# Fitting a minibinder to BolA

BolA, a DNA-binding transcriptional regulator from a Porticoccaceae bacterium, presents a site that spans helix, strand and loop. Greasy side chains lie beside histidines, charged groups and exposed backbone. A binder has to cover the nonpolar patches without leaving the polar groups stripped of water and short of partners.

Target sequence: MKEPVKNKIVERLTEEFNPDFLEVINESSSHSVPLGSESHFKVILVSESFVGLNLVQRHRRVYSALSHEMENQIHALTMQTLAPKEWEDQGLKIHNSPVCLSEKV

Starting binder, 85 residues: NLRVRRRFQKVLKKQQALRRILEANPLPELIPVAKMLDEFFELLEVAREAYEGTGDEKDFFENMDFLEKFVDKATKYVKEEIAKQ

Predicted starting complex, target first:
Amino acid sequence: MKEPVKNKIVERLTEEFNPDFLEVINESSSHSVPLGSESHFKVILVSESFVGLNLVQRHRRVYSALSHEMENQIHALTMQTLAPKEWEDQGLKIHNSPVCLSEKV
Amino acid sequence: NLRVRRRFQKVLKKQQALRRILEANPLPELIPVAKMLDEFFELLEVAREAYEGTGDEKDFFENMDFLEKFVDKATKYVKEEIAKQ
């Protein structure tokens, strides 16, 4: 019951991408939106489905998978879309938090 | 290729126009839209680079169609949120 939009995003992306890693973050906190709103999200998605695709192709795939939610509920969506090898190459073994580096994205 | 350049510039100008609107209206709920718009600019560059490497006009125009729809929707949302103020 809590976070029904977030749960739907997780469901859709899991079904479409069978991801090695998926994090869906509700970024809707603001004084101008009701508490508990679910309209602004960040997604970190690691999937073999992205091998051979450039960044715009990956974005198109994600938007297509979430087309209903994008039309009805989501007003802002940012994403990091990685193939598993790309995720390993970013040194994710050193604590998968991009501490201090997130300001570059 | 003049058609490719004109279309790229059209979509880029829409992104720049929305950025100016966001800079003039620093509402907290629009901060995620500003971040999304930064990603949008990167996607534009990736699409241009892909065309330069392949010469695939169909792919390029499909990417421009996607990105234009994206920025048009974002612009509508931003203008609606500003109007609520």

All structures and outcomes here are computed, and none is measured in a laboratory.

In the starting model, the binder's second helix runs from the target's S32 and H40, along the strand from A76 to M79, to L55. Its third helix faces the target's V56, R60, Y63 and M70. Each trial alters the best design so far and is ranked against it. Replacements are always in the binder.

## N63L

What happens when leucine replaces asparagine in the third helix? The design ranks far lower. N63 rests against the target's V56 and hydrogen bonds to R60. Leucine is similar in size but cannot make that bond, a plausible cause, though the new complex is too uncertain to inspect.

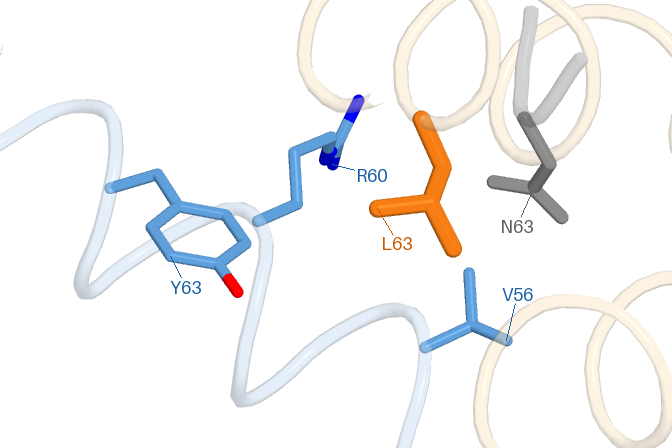
N63L beside the target's V56, R60 and Y63, with the old side chain gray, the new one orange and target residues blue. Throughout, dashed lines are the polar contacts of just the one model drawn; only those that persist from model to model count as bonds in the text.

## K35R and V46A

How do arginine and alanine fare in the second helix? Together they rank lower. R35 gains a salt bridge to the target's E27 and a hydrogen bond to H31, while A46 keeps valine's contact with L55 but loses N54. Thinner packing may outweigh the polar gains, but either replacement could be responsible.

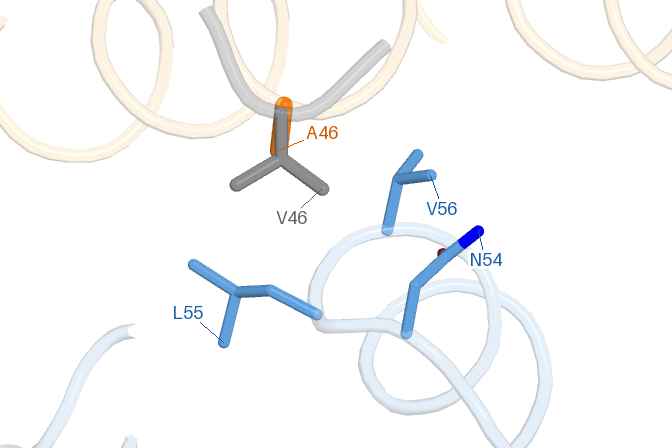
V46A beside the target's N54, L55 and V56.

## F66Q and K73M

What about glutamine and methionine along the third helix? This pair ranks far lower. F66 lies against the target's R60 and Y63, and K73 donates a hydrogen bond to the backbone of M70. Losing the ring or the donor could hurt, but no reliable pose emerges to show which.

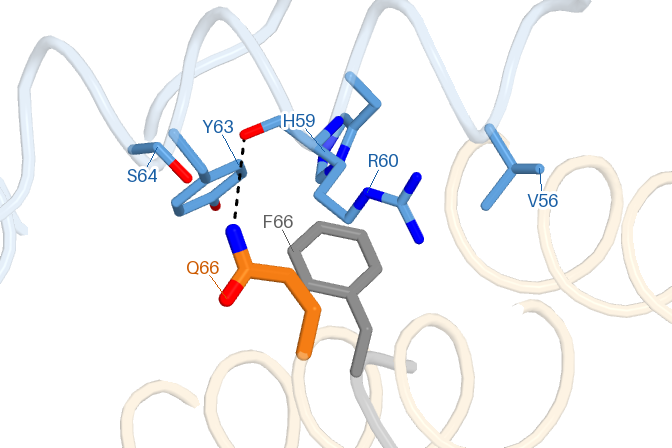
F66Q beside the target's V56, H59, R60, Y63 and S64.

## E29V, M36L and E39D

How does the second helix respond to shorter side chains? The design ranks far lower. V29 loses glutamate's hydrogen bonds to the target's S32 and H40, and L36 trades L77 for T78. D39 no longer bonds to the target's M79 backbone, suggesting that reach matters there, although the three effects cannot be separated.

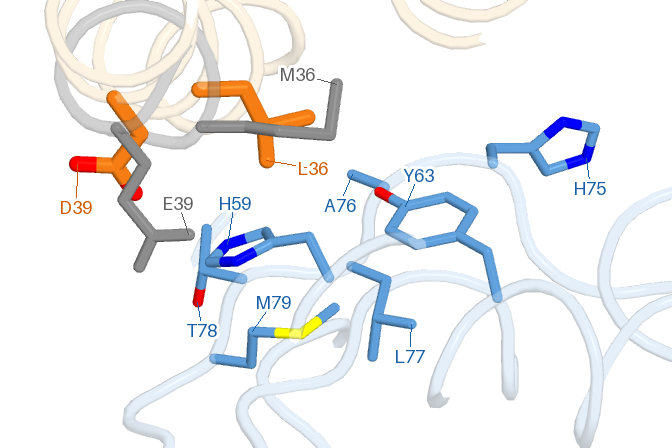
M36L and E39D beside the target's H59, Y63 and H75 through M79.

## E39Q

Does position 39 need its charge? The ranking is about the same without it. Glutamine keeps the hydrogen bond to the target's M79 backbone and leans on H59 instead of T78, bonding there too. Length and hydrogen bonding seem more important than charge. With no gain, E39 stays.

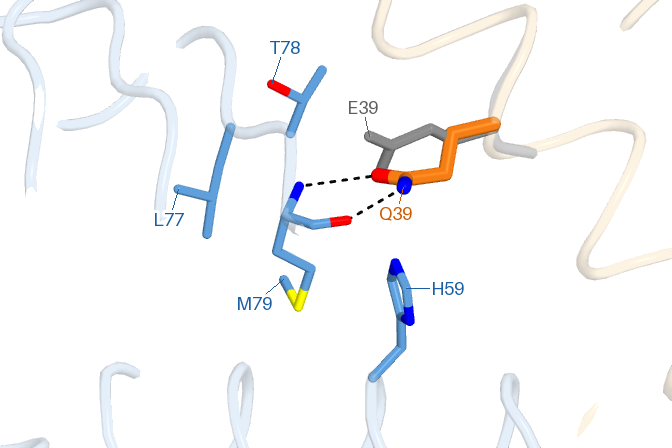
E39Q beside the target's H59, L77, T78 and M79.

## P32D, M36Q and D59E

What comes of polar replacements on both helices? They rank higher, and all three are carried forward. D32 adds a hydrogen bond to the target's H40, which proline only rests against, despite the like charge of nearby E27. Q36 retains methionine's packing and bonds to the target's Y63 and L77 backbone. The longer E59 bonds to the target's Q57 and forms a salt bridge with R60, both of which aspartate merely grazes. Better polar pairing is a likely explanation, with the credit shared.

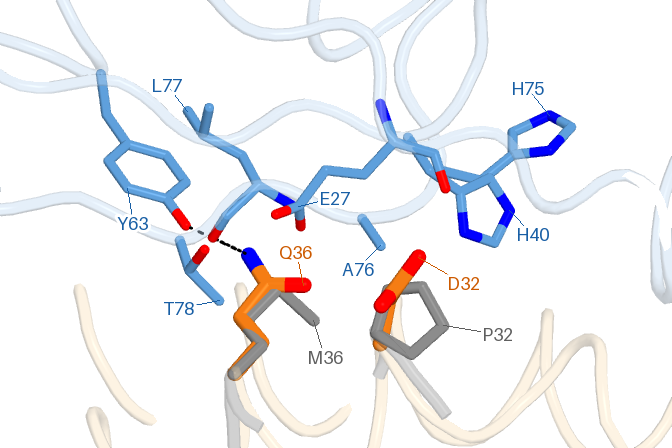
M36Q and P32D beside the target's E27, H40, Y63 and H75 through T78.

## Q36A

What if the new glutamine becomes alanine? The design ranks about the same. A36 gives up the bonds to the target's Y63 and L77 and only brushes the strand, while the binder's E39 gains a bond to H59. Q36 stays, but its contacts appear dispensable or easily offset.

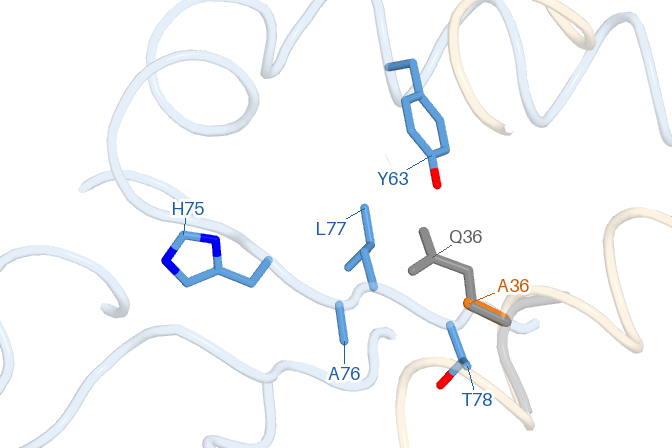
Q36A beside the target's Y63 and H75 through T78.

## D32E

Does a longer acid matter at position 32? The ranking hardly moves. Glutamate shifts the hydrogen bond from the target's H40 to H31 and remains close to negative E27. This looks like an even exchange, and D32 stays.

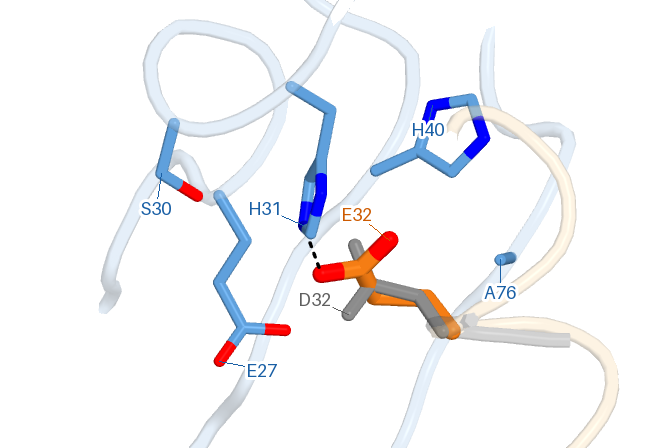
D32E beside the target's E27, S30, H31, H40 and A76.

## E39R and L43I

How do a charge reversal and a leucine isomer fare? They rank far lower. R39 abandons the target's T78 and M79 for L55, and the binder's E59 loses its salt bridge to R60. I43 keeps leucine's neighbors on the target, L55, V56 and H59. Arginine is the more obvious suspect, but isoleucine's branching could also disturb the fit.

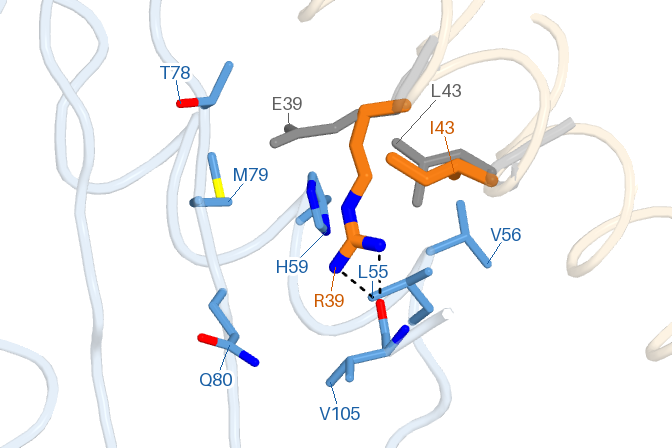
L43I and E39R beside the target's L55, V56, H59, T78, M79, Q80 and V105.

## E29Q, D32F and E42S

What follows from replacing three acids? The result ranks far lower. F32 spreads across the target's E27, H31, H40 and neighboring strand residues but loses the bond to H40. S42 lets go of the target's L55, and Q29 stays marginal. Covering polar groups with a ring that cannot satisfy them may be costly, though it is not tested alone.

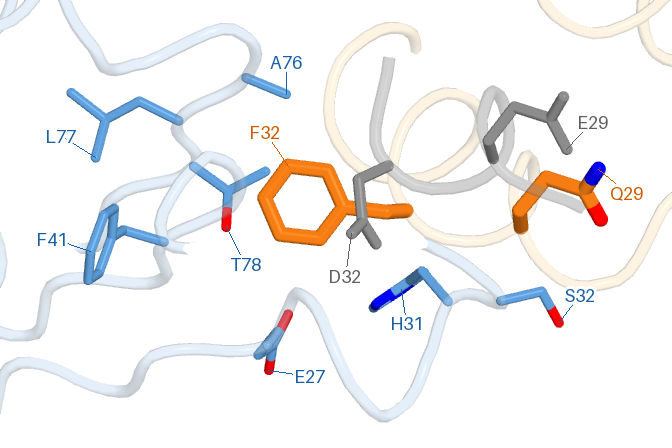
D32F and E29Q beside the target's E27, H31, S32, F41, A76, L77 and T78.

## V33L, N63D and F66A

Where do leucine, aspartate and alanine take the design? It ranks far lower, with no dependable pose. V33 only skims the target's H75 and A76, whereas N63 bonds to R60 and F66 covers H59, R60 and Y63. Aspartate could in principle pair with arginine, but alanine cannot fill a ring's space. The individual costs remain unknown.

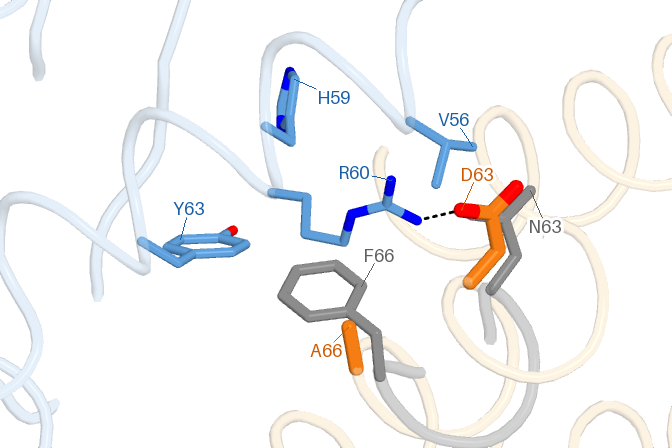
F66A and N63D beside the target's V56, H59, R60 and Y63.

## V33L, E39R and L43I

How does leucine at 33 combine with the arginine and isoleucine? The trio ranks far lower. L33 remains peripheral, I43 keeps its neighbors, and R39 again leaves the target's strand for L55. The binder also loses the bond from D32 to H40, the bridge from E59 to R60 and E42's packing on L55, suggesting a wider disturbance.

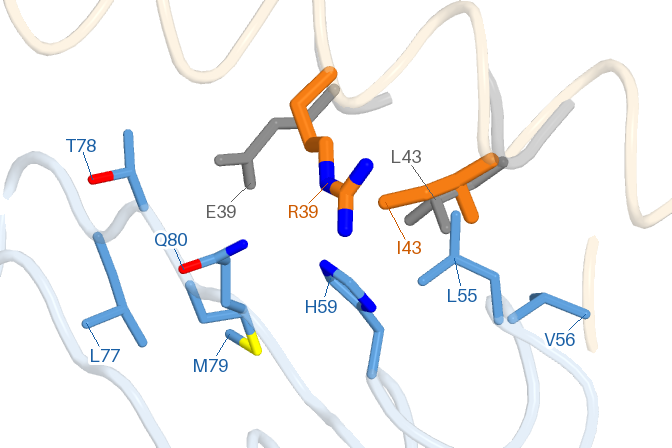
L43I and E39R beside the target's L55, V56, H59 and L77 through Q80.

## E42D

What does shortening the acid at 42 do? The design ranks about the same. Aspartate loses steady contact with the target's L55, and the binder's E59 loses its bond to Q57. Neither contact seems essential, and E42 stays.

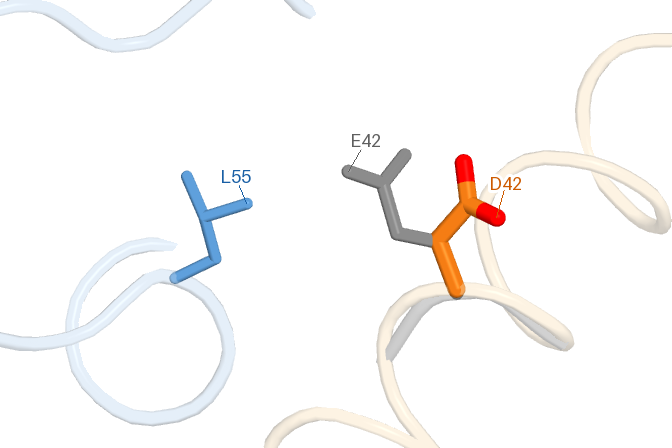
E42D beside the target's L55.

## V33L, E39S and F40E

And leucine at 33 with serine and glutamate farther along? This combination ranks lower. L33 settles against the target's A76, but S39 loses T78 and the M79 backbone bond. E40 swaps phenylalanine's packing on the target's Y63 for a hydrogen bond. Either lost reach or lost nonpolar surface could explain the drop.

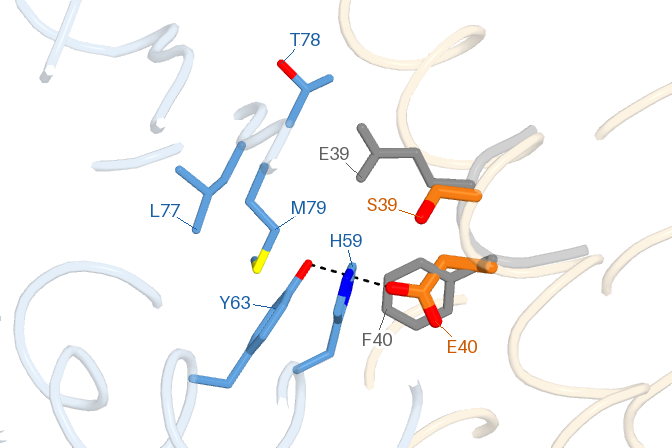
E39S and F40E beside the target's H59, Y63, L77, T78 and M79.

## K35A

What happens when lysine 35 is trimmed to alanine? The design ranks higher, and A35 is carried forward. Both residues only graze the target's T78, so the contacts do not explain the gain. Alanine's preference for helices, or the removal of a flexible positive side chain, might contribute.

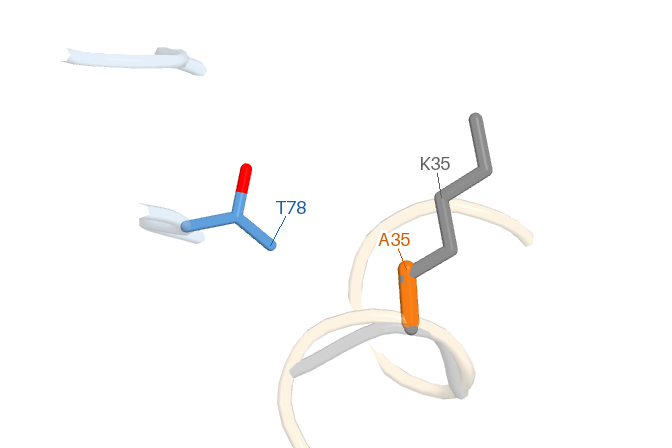
K35A beside the target's T78.

## E29K, D32Q and L43M

How do lysine, glutamine and methionine fare along the second helix? They rank lower. K29 engages the target's S32 and H40, while Q32 removes the like-charge pairing and bonds to E27, T78 and the F41 backbone. M43 keeps leucine's partners. These promising contacts leave the decline unexplained.

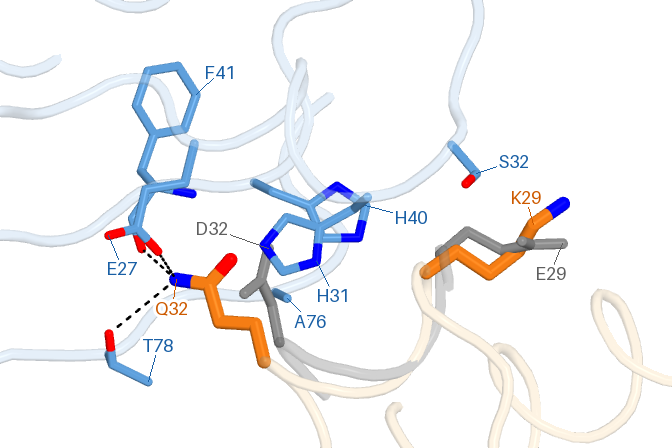
D32Q and E29K beside the target's E27, H31, S32, H40, F41, A76 and T78.

## E29I and F70Y

What do isoleucine and tyrosine do at these positions? They rank higher and join the best design so far. E29 by now hardly touches the target, whereas I29 packs against its V33. F70 has no steady contact at this stage, but Y70 lies against the target's Y63 and M70. The binder's Y77 also reaches H40, while Q36 loses A76 and its L77 backbone bond. Added packing probably helps, through either replacement or both.

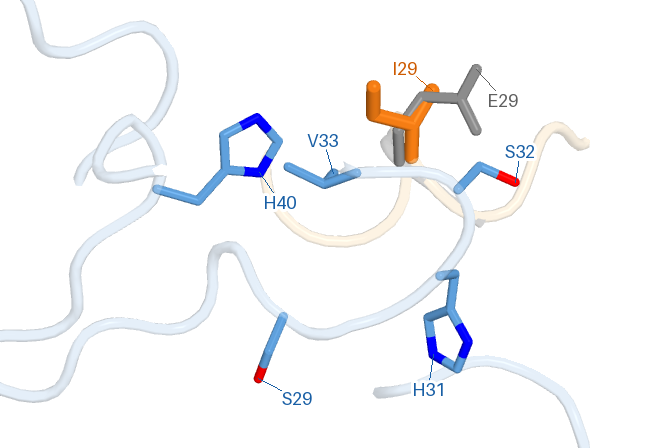
E29I beside the target's S29, H31, S32, V33 and H40.

## I29L

Does the branching at position 29 matter? Leucine ranks about the same. It only brushes the target's V33 and H40, while the binder's F66 gains contact with V56. Snug packing at 29 seems optional, and I29 stays.

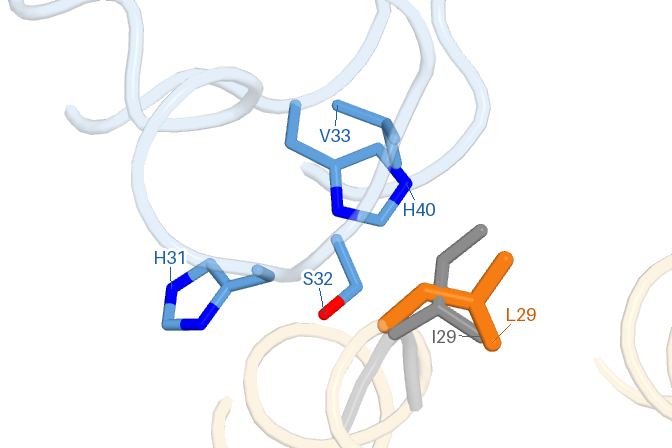
I29L beside the target's H31, S32, V33 and H40.

## The resulting design

The best design overall carries E29I, P32D, K35A, M36Q, D59E and F70Y. It ranks far higher than the start, and its interface is predicted with confidence.

Final sequence: NLRVRRRFQKVLKKQQALRRILEANPLPILIDVAAQLDEFFELLEVAREAYEGTGDEKEFFENMDFLEKYVDKATKYVKEEIAKQ

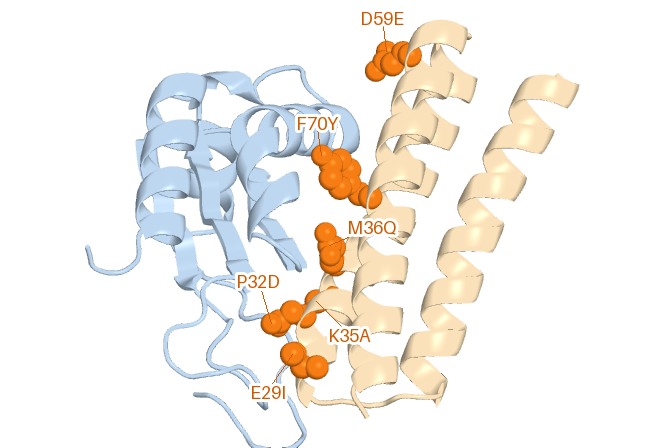
The final complex, with the target pale blue, the binder pale orange and side chains that differ from the start as orange spheres.

## What BolA wants from a binder

The predictions favor a well-covered target helix. Binder L43 and V46 supply nonpolar packing around the target's L55 and V56, while aromatic F66 and Y70 flank its Y63. The target's R60 meets a polar N63, whose replacement by leucine alone is very costly, and an acidic E62. Binder K73 donates a hydrogen bond to the target's M70 backbone, and Y77 meets its H40 and H75.

Along the target's strand, the models favor glutamate or glutamine at binder position 39, long enough to bond to the M79 backbone. Alanine is preferred to lysine at 35. There is more freedom elsewhere: either acid at 32 or 42, glutamine or alanine at 36, and isoleucine or leucine at 29.

The predictions argue against leucine at 63 and, less directly because they appear only in combinations, against losing the ring at 66, a short side chain or arginine at 39, and phenylalanine at 32. Extra hydrogen bonds alone do not reliably improve predicted binding.